The target is a polyketide cyclase/dehydrase from Cyanobacteriota.

Target sequence: MILNFSFKFIARKEKISCQFSLYKTYRVLSNAPVDVLWEKLINLGDVSWNPLLDHTNAPQGLRAKPGLIYQAVTRLMPIPIRVFVEKVNPGEFLSLRVLAIPGLENRVTYQVESTLIGTYVSCSITLRGWLSPFLWWMIRPYASQVVRKLAQSAESAQQVS

Starting minibinder sequence: DLEDLIYRYNPVKFFKKLVEKEYNYYKKTGLASEEFLRERKIAIEQFSIMIKWLEEKIKEALS

Here is the predicted structure of the unmutated complex.
Amino acid sequence: MILNFSFKFIARKEKISCQFSLYKTYRVLSNAPVDVLWEKLINLGDVSWNPLLDHTNAPQGLRAKPGLIYQAVTRLMPIPIRVFVEKVNPGEFLSLRVLAIPGLENRVTYQVESTLIGTYVSCSITLRGWLSPFLWWMIRPYASQVVRKLAQSAESAQQVS
Amino acid sequence: DLEDLIYRYNPVKFFKKLVEKEYNYYKKTGLASEEFLRERKIAIEQFSIMIKWLEEKIKEALS
């Protein structure tokens, strides 16, 4: 009975409204200090390190604060997206809600953690909604690079005396 | 570069076709809510804008 329930569901409104859910985490170890990585993360005006983003409308020097809403333009398409800063735990955690199109809920979270062997940088992507397979197809080649590019950018800035 | 443009173009065209088929089916049968239909129509319009932009960029890259 339980297993057959999903087939009837597919033929009705629930198949039409079928929820697709994806959760993906990428993690790298960086030689850069946590403070350098954190400052690059929260600088909303300079997203040049991010392979998915071209620019934002945030003023230079605007730091992420909970409740801020800004526009970003991706490198993938000329479609502006709205980004809502959901949570900021300084030096630790940044949560962003991406508001692109109907049928898609997208949350991106970053975590930085200083350890004895370096700084771990993590990016978690949560996609929900019936357009999630489309977004995943579009961002998949670049999503794995996000944390690596952040780390590389921070490491290059560190080398400048 | 042209390969990246084509890589992005193929999924937009593919998903536009899928959503159009879904929209036409449920519009014809009446099995979906007005909100469901509106969401699909908006998505189809966005895909059309993306396709037009990508076709122009691909044309520029080929010339």

All structures and changes in binding described here are computed predictions, not measurements.

## Phe15Ala

Phe15, in the binder's first helix, rests against the target's Pro133, Phe134 and Trp137. The variant with alanine here ranks worse, so the starting design remains the parent sequence. No reliable binding pose emerges, probably because a methyl group cannot cover the hydrophobic patch that the ring occupied.

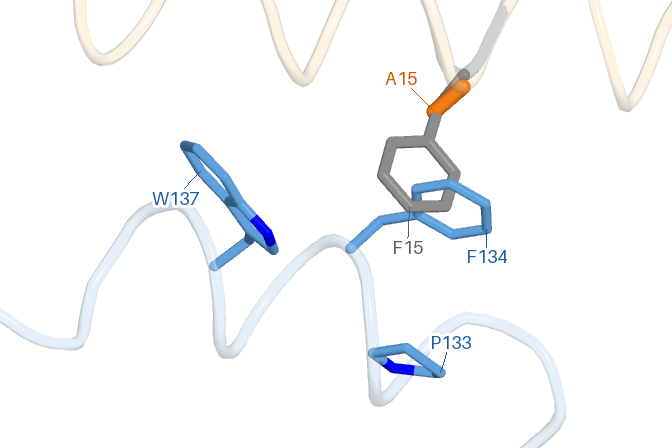
Phe15Ala near Pro133, Phe134 and Trp137, with the old side chain gray, the new one orange and target residues blue. Dashes in these pictures mark polar contacts in a single prediction; the discussion ignores those that don't recur across predictions.

## Pro11Val

One turn earlier, Pro11 touches the target's Trp137 and Met138. With valine, predicted binding is improved, and this variant becomes the parent sequence. Val11 contacts Phe134 and Met138, while the binder's Met50 also reaches Phe134. Valine may fit this nonpolar surface better, and it restores the backbone NH that proline lacks, which could steady the helix.

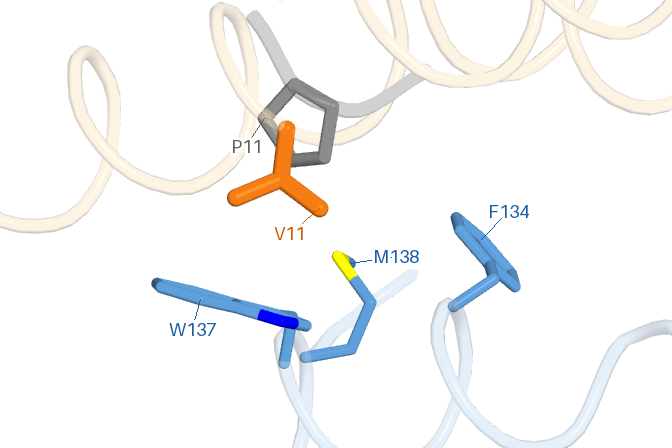
Pro11Val beside the target's Phe134, Trp137 and Met138.

## Leu31Glu

Leu31 sits in the binder's loop and only grazes the target's Ile16. Glutamate ranks better and is kept. It makes no lasting target contact, although the binder's Trp53 gains one with Met77. A charged residue may suit this peripheral position, but the contacts offer no clear explanation.

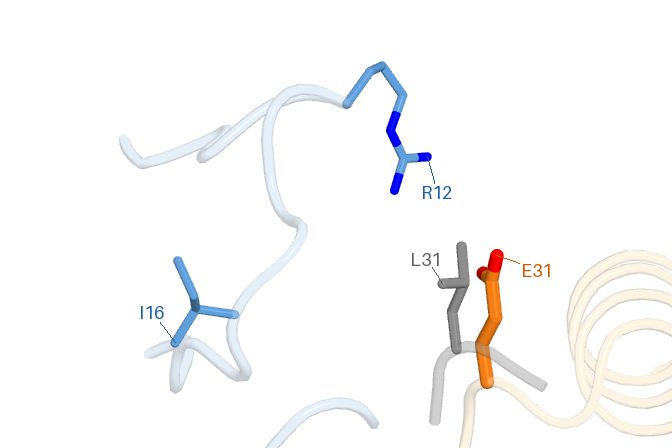
Leu31Glu with the target's Arg12 and Ile16.

## Tyr7His

Tyr7, in the first helix, hydrogen-bonds to the backbone of the target's Trp137 and lies against Trp137 and Pro141. Predicted affinity decreases with histidine, so tyrosine stays. His7 just brushes Trp137, and the binder's Gln46 loses contact with Ile101. The shorter side chain apparently cannot reach the backbone.

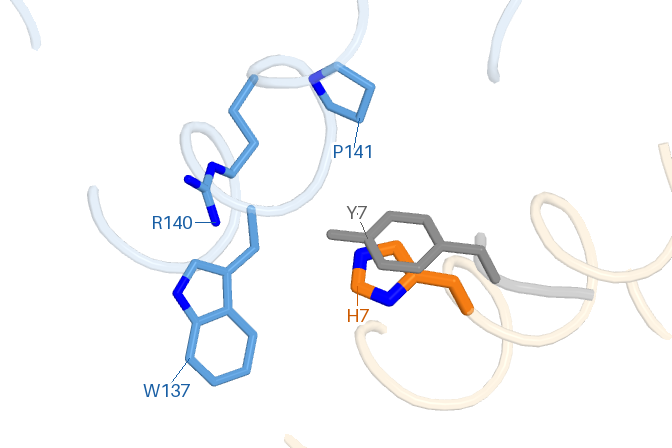
Tyr7His near the target's Trp137, Arg140 and Pro141.

## Arg8Gln

Neighboring Arg8 hydrogen-bonds to the backbone of the target's loop residues Arg75 and Leu76, and touches Leu76 and Met138. The modelled interface deteriorates with glutamine, and the substitution is dropped. Gln8 keeps the packing but trades the backbone bonds for one to Tyr142, while the binder's Met50 loses Ile79. Arginine's long reach to the loop seems hard to replace.

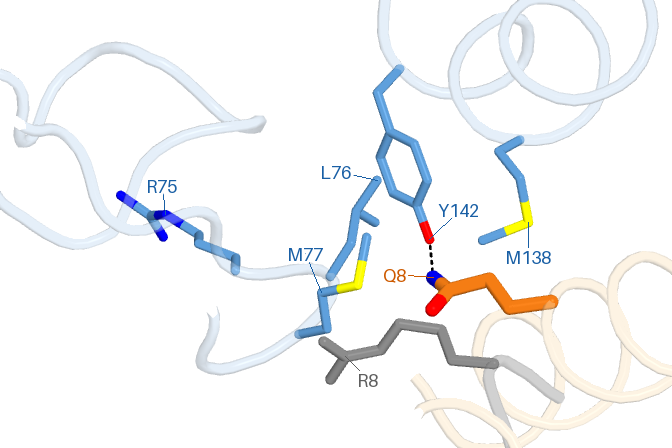
Arg8Gln with the target's Arg75, Leu76, Met138 and Tyr142.

## Gln46Leu

Gln46, in the binder's second helix, lies against the target's Ile101. Leucine brings a large increase in predicted affinity and joins the parent sequence. It touches the same residue, but the pose moves: the binder's Glu39 gains a hydrogen bond to Trp130, while Arg8 loses its bond to Leu76 and Met50 its contact with Ile79. A hydrocarbon side chain is probably a better partner for isoleucine than a polar amide.

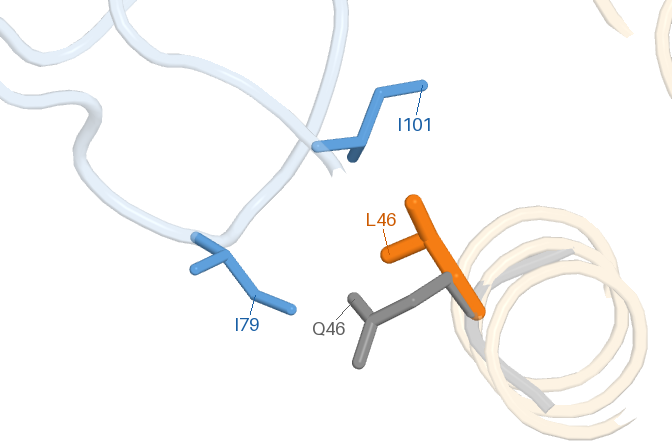
Gln46Leu near the target's Ile79 and Ile101, with the old binder laid onto the new pose.

## Phe15Val and Glu31Arg

This variant changes Phe15, which covers the target's Pro133, Phe134 and Trp137, and Glu31, which has no stable contact. It ranks far worse, and neither substitution is kept. Val15 reaches only Phe134, and Arg31 finds no partner. The binder shifts, losing the Glu39 bond to Trp130 and some first-helix packing, though Met50 gains the target's Met138. Losing the ring is a plausible cause, given the alanine result, but the charge reversal may contribute.

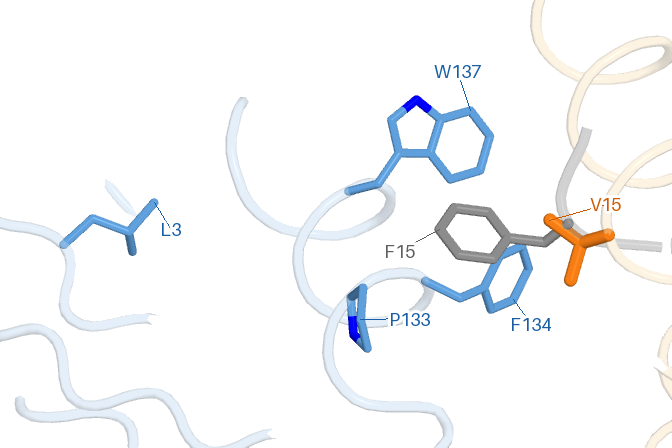
Phe15Val with the target's Leu3, Pro133, Phe134 and Trp137.

## Tyr7Trp

Here tryptophan replaces Tyr7, with its backbone bond to the target's Trp137 and its packing against Trp137 and Pro141. Predicted binding is sharply reduced, and the parent sequence stands. In a shifted pose, Trp7 still touches Trp137 but has neither the hydrogen bond nor the Pro141 contact. A larger ring seems no substitute for a well-placed donor.

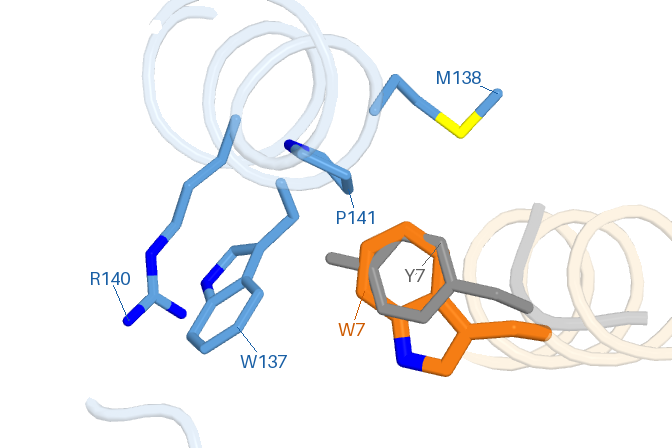
Tyr7Trp beside the target's Trp137, Met138 and Pro141.

## Tyr7Arg and Val11Ile

Tyr7, bonded to the target's Trp137 backbone, changes along with Val11, which now touches Phe134, Trp137 and Met138. The modelled interface improves, and both substitutions are carried forward. The pose adjusts, with Arg7 bonding to the backbones of both Trp137 and Met138 and packing against Pro141. Ile11 keeps valine's partners. Arginine's multiple donors may suit these backbone carbonyls, and isoleucine may fill more space, but their contributions cannot be separated.

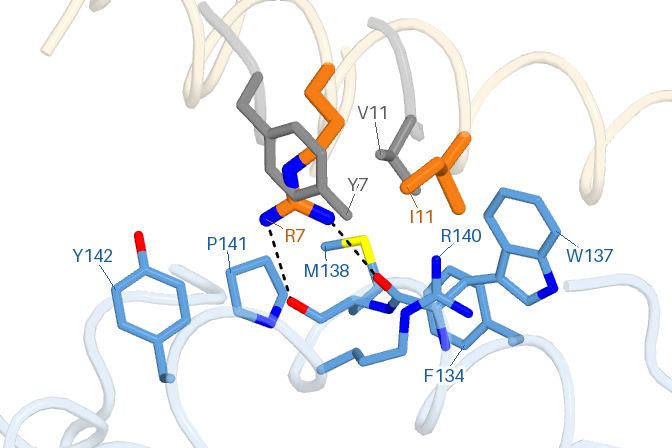
Tyr7Arg and Val11Ile with the target's Phe134, Trp137, Met138 and Pro141.

## Arg8Ala

In the new parent sequence, Arg8 bonds to the target's Arg75 backbone and touches Met138. The alanine variant ranks much worse and is discarded. Ala8 retains the Met138 contact, but the loop bond disappears, the pose moves, and the binder's Arg7 loses its bond to Met138. As with glutamine, packing seems insufficient without the link to the loop.

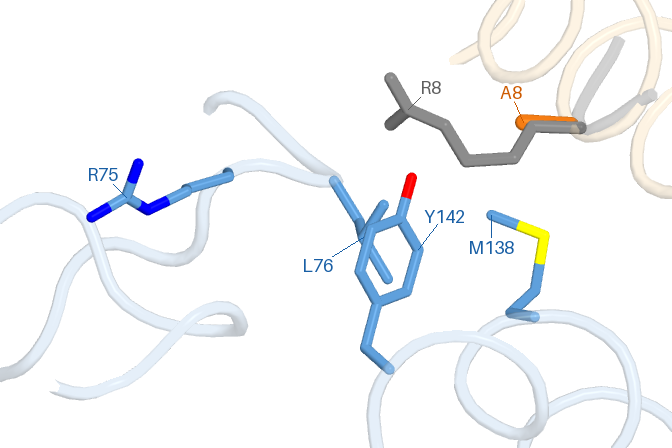
Arg8Ala near the target's Arg75, Leu76 and Met138.

## Arg7Ile and Tyr26Leu

Both of these first-helix residues hydrogen-bond to the target backbone: Arg7 at Trp137 and Met138, and Tyr26 at Ile10. Predicted affinity decreases steeply, so both original residues stay. Neither replacement holds a target contact, the binder moves, and its Asp4 stops packing against Tyr142. Aliphatic side chains cannot make the lost bonds, although which loss matters more is unresolved.

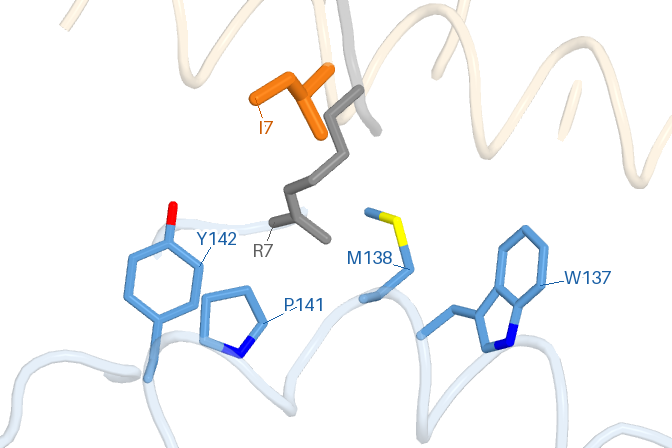
Arg7Ile with the target's Trp137, Met138, Pro141 and Tyr142.

## Ile42Ala

Ile42, in the second helix, touches the target's Pro102. With alanine, predicted binding is essentially unchanged, and the parent sequence is retained. The contact vanishes, but in the shifted pose the binder's Glu39 bonds to the Gly103 backbone and packs against Trp130, while Arg8 touches Leu76. These gains may offset the loss.

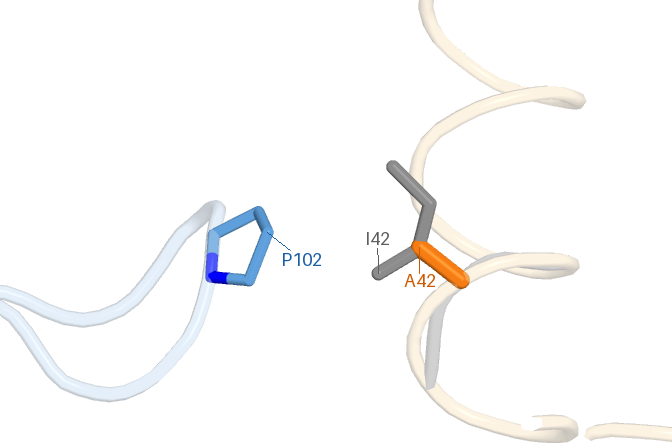
Ile42Ala beside the target's Pro102.

## Arg40Met

Nearby, Arg40 lies against the target's Trp130. Methionine ranks about the same and is not adopted. Met40 keeps that contact, and the binder's Phe36 also reaches Trp130. This suggests that a long, flexible side chain serves here with or without a charge.

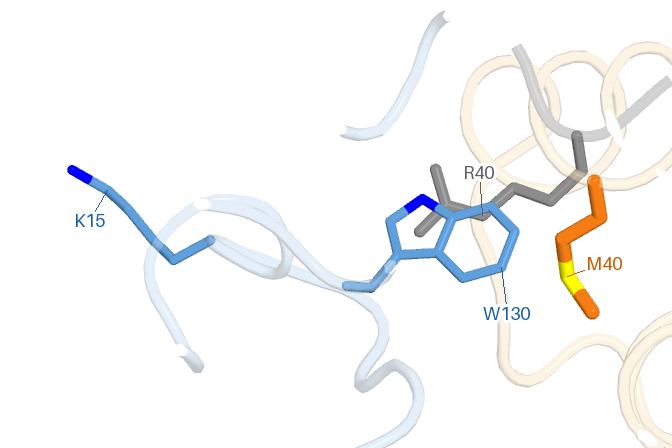
Arg40Met near the target's Lys15 and Trp130.

## Asp4Tyr

Near the start of the first helix, Asp4 both hydrogen-bonds to and packs against the target's Tyr142. The modelled interface deteriorates markedly with tyrosine, so aspartate stays. Tyr4 touches Pro141 instead, and the binder's Arg7 loses its bond to Met138. The small carboxylate probably secures this end of the helix in a way the bulky ring cannot.

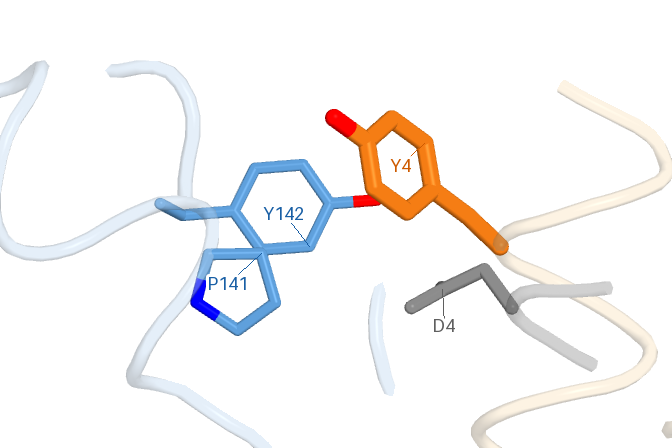
Asp4Tyr with the target's Pro141 and Tyr142.

## Tyr25Glu

Tyr25, late in the first helix, has no persistent contact with the target. Glutamate leaves predicted affinity about where it was, and the parent sequence stays the same. Glu25 also finds no partner, consistent with a position that contributes little to the interface.

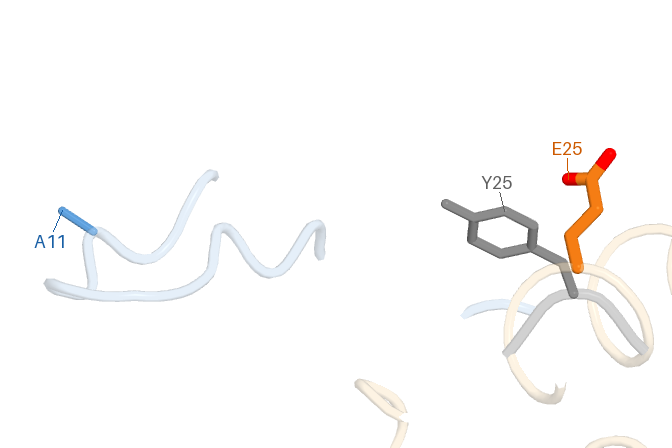
Tyr25Glu and the target's Ala11.

## Val19Met and Leu46Ile

Val19 in the first helix touches the target's Trp130, and Leu46 in the second touches Ile101. Changing both greatly reduces predicted binding, and the variant is set aside. Each replacement keeps its partner, and Ile46 adds Ile79. As the pose shifts, the binder's Arg8 regains Leu76 and Phe47 gains Leu131, but the Glu39 bond and Ala43 contact with Trp130 disappear. Methionine may crowd Trp130, or isoleucine's branching may reposition the helix; either substitution could be responsible.

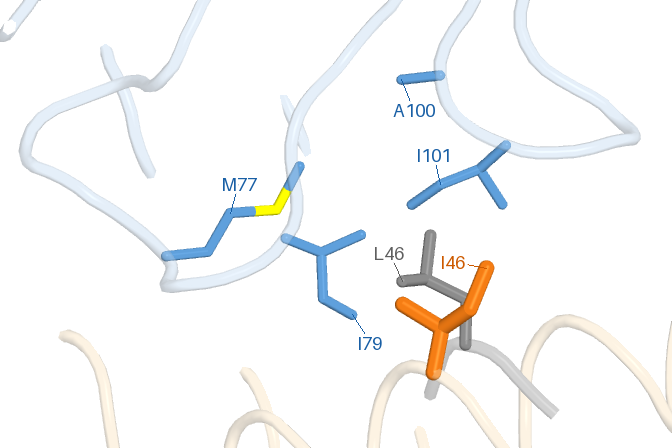
Leu46Ile near the target's Met77, Ile79 and Ile101.

## Phe15Met and Arg40Ile

Phe15 now contacts the target's Phe5, Pro133 and Phe134, while Arg40 lies against Trp130. The double variant ranks far worse, and neither change is kept. Ile40 still touches Trp130, but Met15 reaches only Phe134. The pose moves and, despite new contacts elsewhere, the binder's Ile11, Val12 and Phe47 all lose Phe134. Earlier results at both positions point toward the missing ring, although isoleucine at position 40 is untested alone.

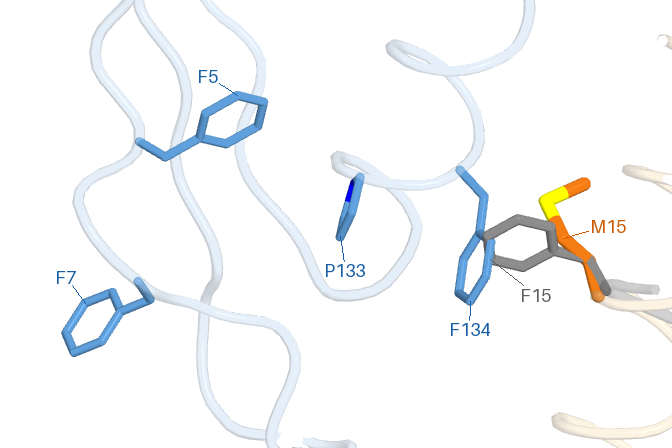
Phe15Met with the target's Phe5, Phe7, Pro133 and Phe134.

## Arg7Phe

Phenylalanine replaces Arg7, which bonds to the target's Trp137 and Met138 backbones and touches Pro141. Predicted affinity decreases substantially, so arginine remains. Phe7 only skims Trp137, and the binder's Asp4 loses its packing against Tyr142. This single substitution supports the inference that position 7 needs a donor able to reach the backbone.

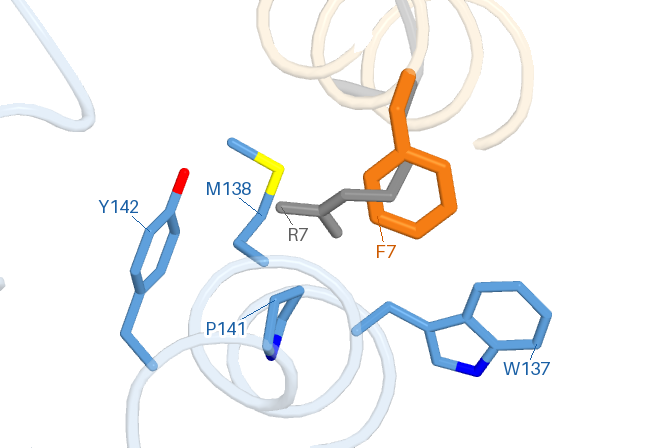
Arg7Phe beside the target's Trp137, Met138, Pro141 and Tyr142.

## What the predictions favor

The best design carries Tyr7Arg, Pro11Ile (by way of valine), Leu31Glu and Gln46Leu. It ranks far better than the starting design, and its interface is predicted with confidence.

Final sequence: DLEDLIRRYNIVKFFKKLVEKEYNYYKKTGEASEEFLRERKIAIELFSIMIKWLEEKIKEALS

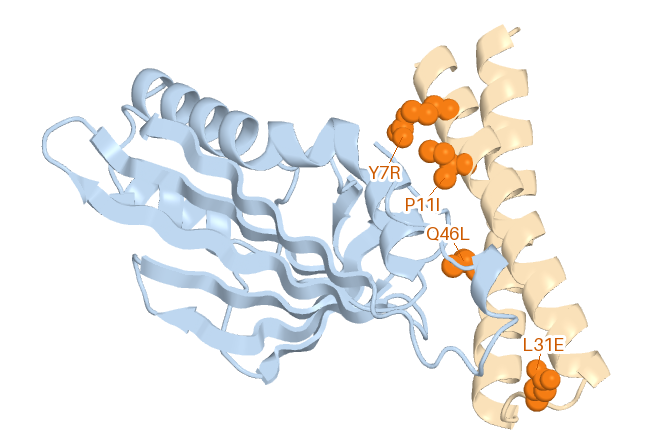
The final complex, with the target pale blue, the binder pale orange and side chains that differ from the start as orange spheres.

The predictions favor a hydrophobic center around the target's Phe134. On the binder, that means an aromatic ring at position 15 and a branched nonpolar residue at 11, alongside Val12, Phe47 and Met50, which were never varied. Leucine at 46, facing the target's Ile101, gives the clearest gain from a single substitution.

Around that center, the models favor precisely placed hydrogen bonds: binder Arg7 to the Trp137 and Met138 backbones, Arg8 to the Arg75 backbone, and Asp4 to Tyr142. The binder's Tyr26 and Glu39 also bond to the target, though their individual importance is untested. Positions 25, 40 and 42 each tolerate the one substitution tried alone, and glutamate is preferred to leucine at 31.

The changes to avoid are removing the ring at 15, shortening Arg8, putting a bulky ring at 4, and giving position 7 a side chain that cannot hydrogen-bond to the target backbone.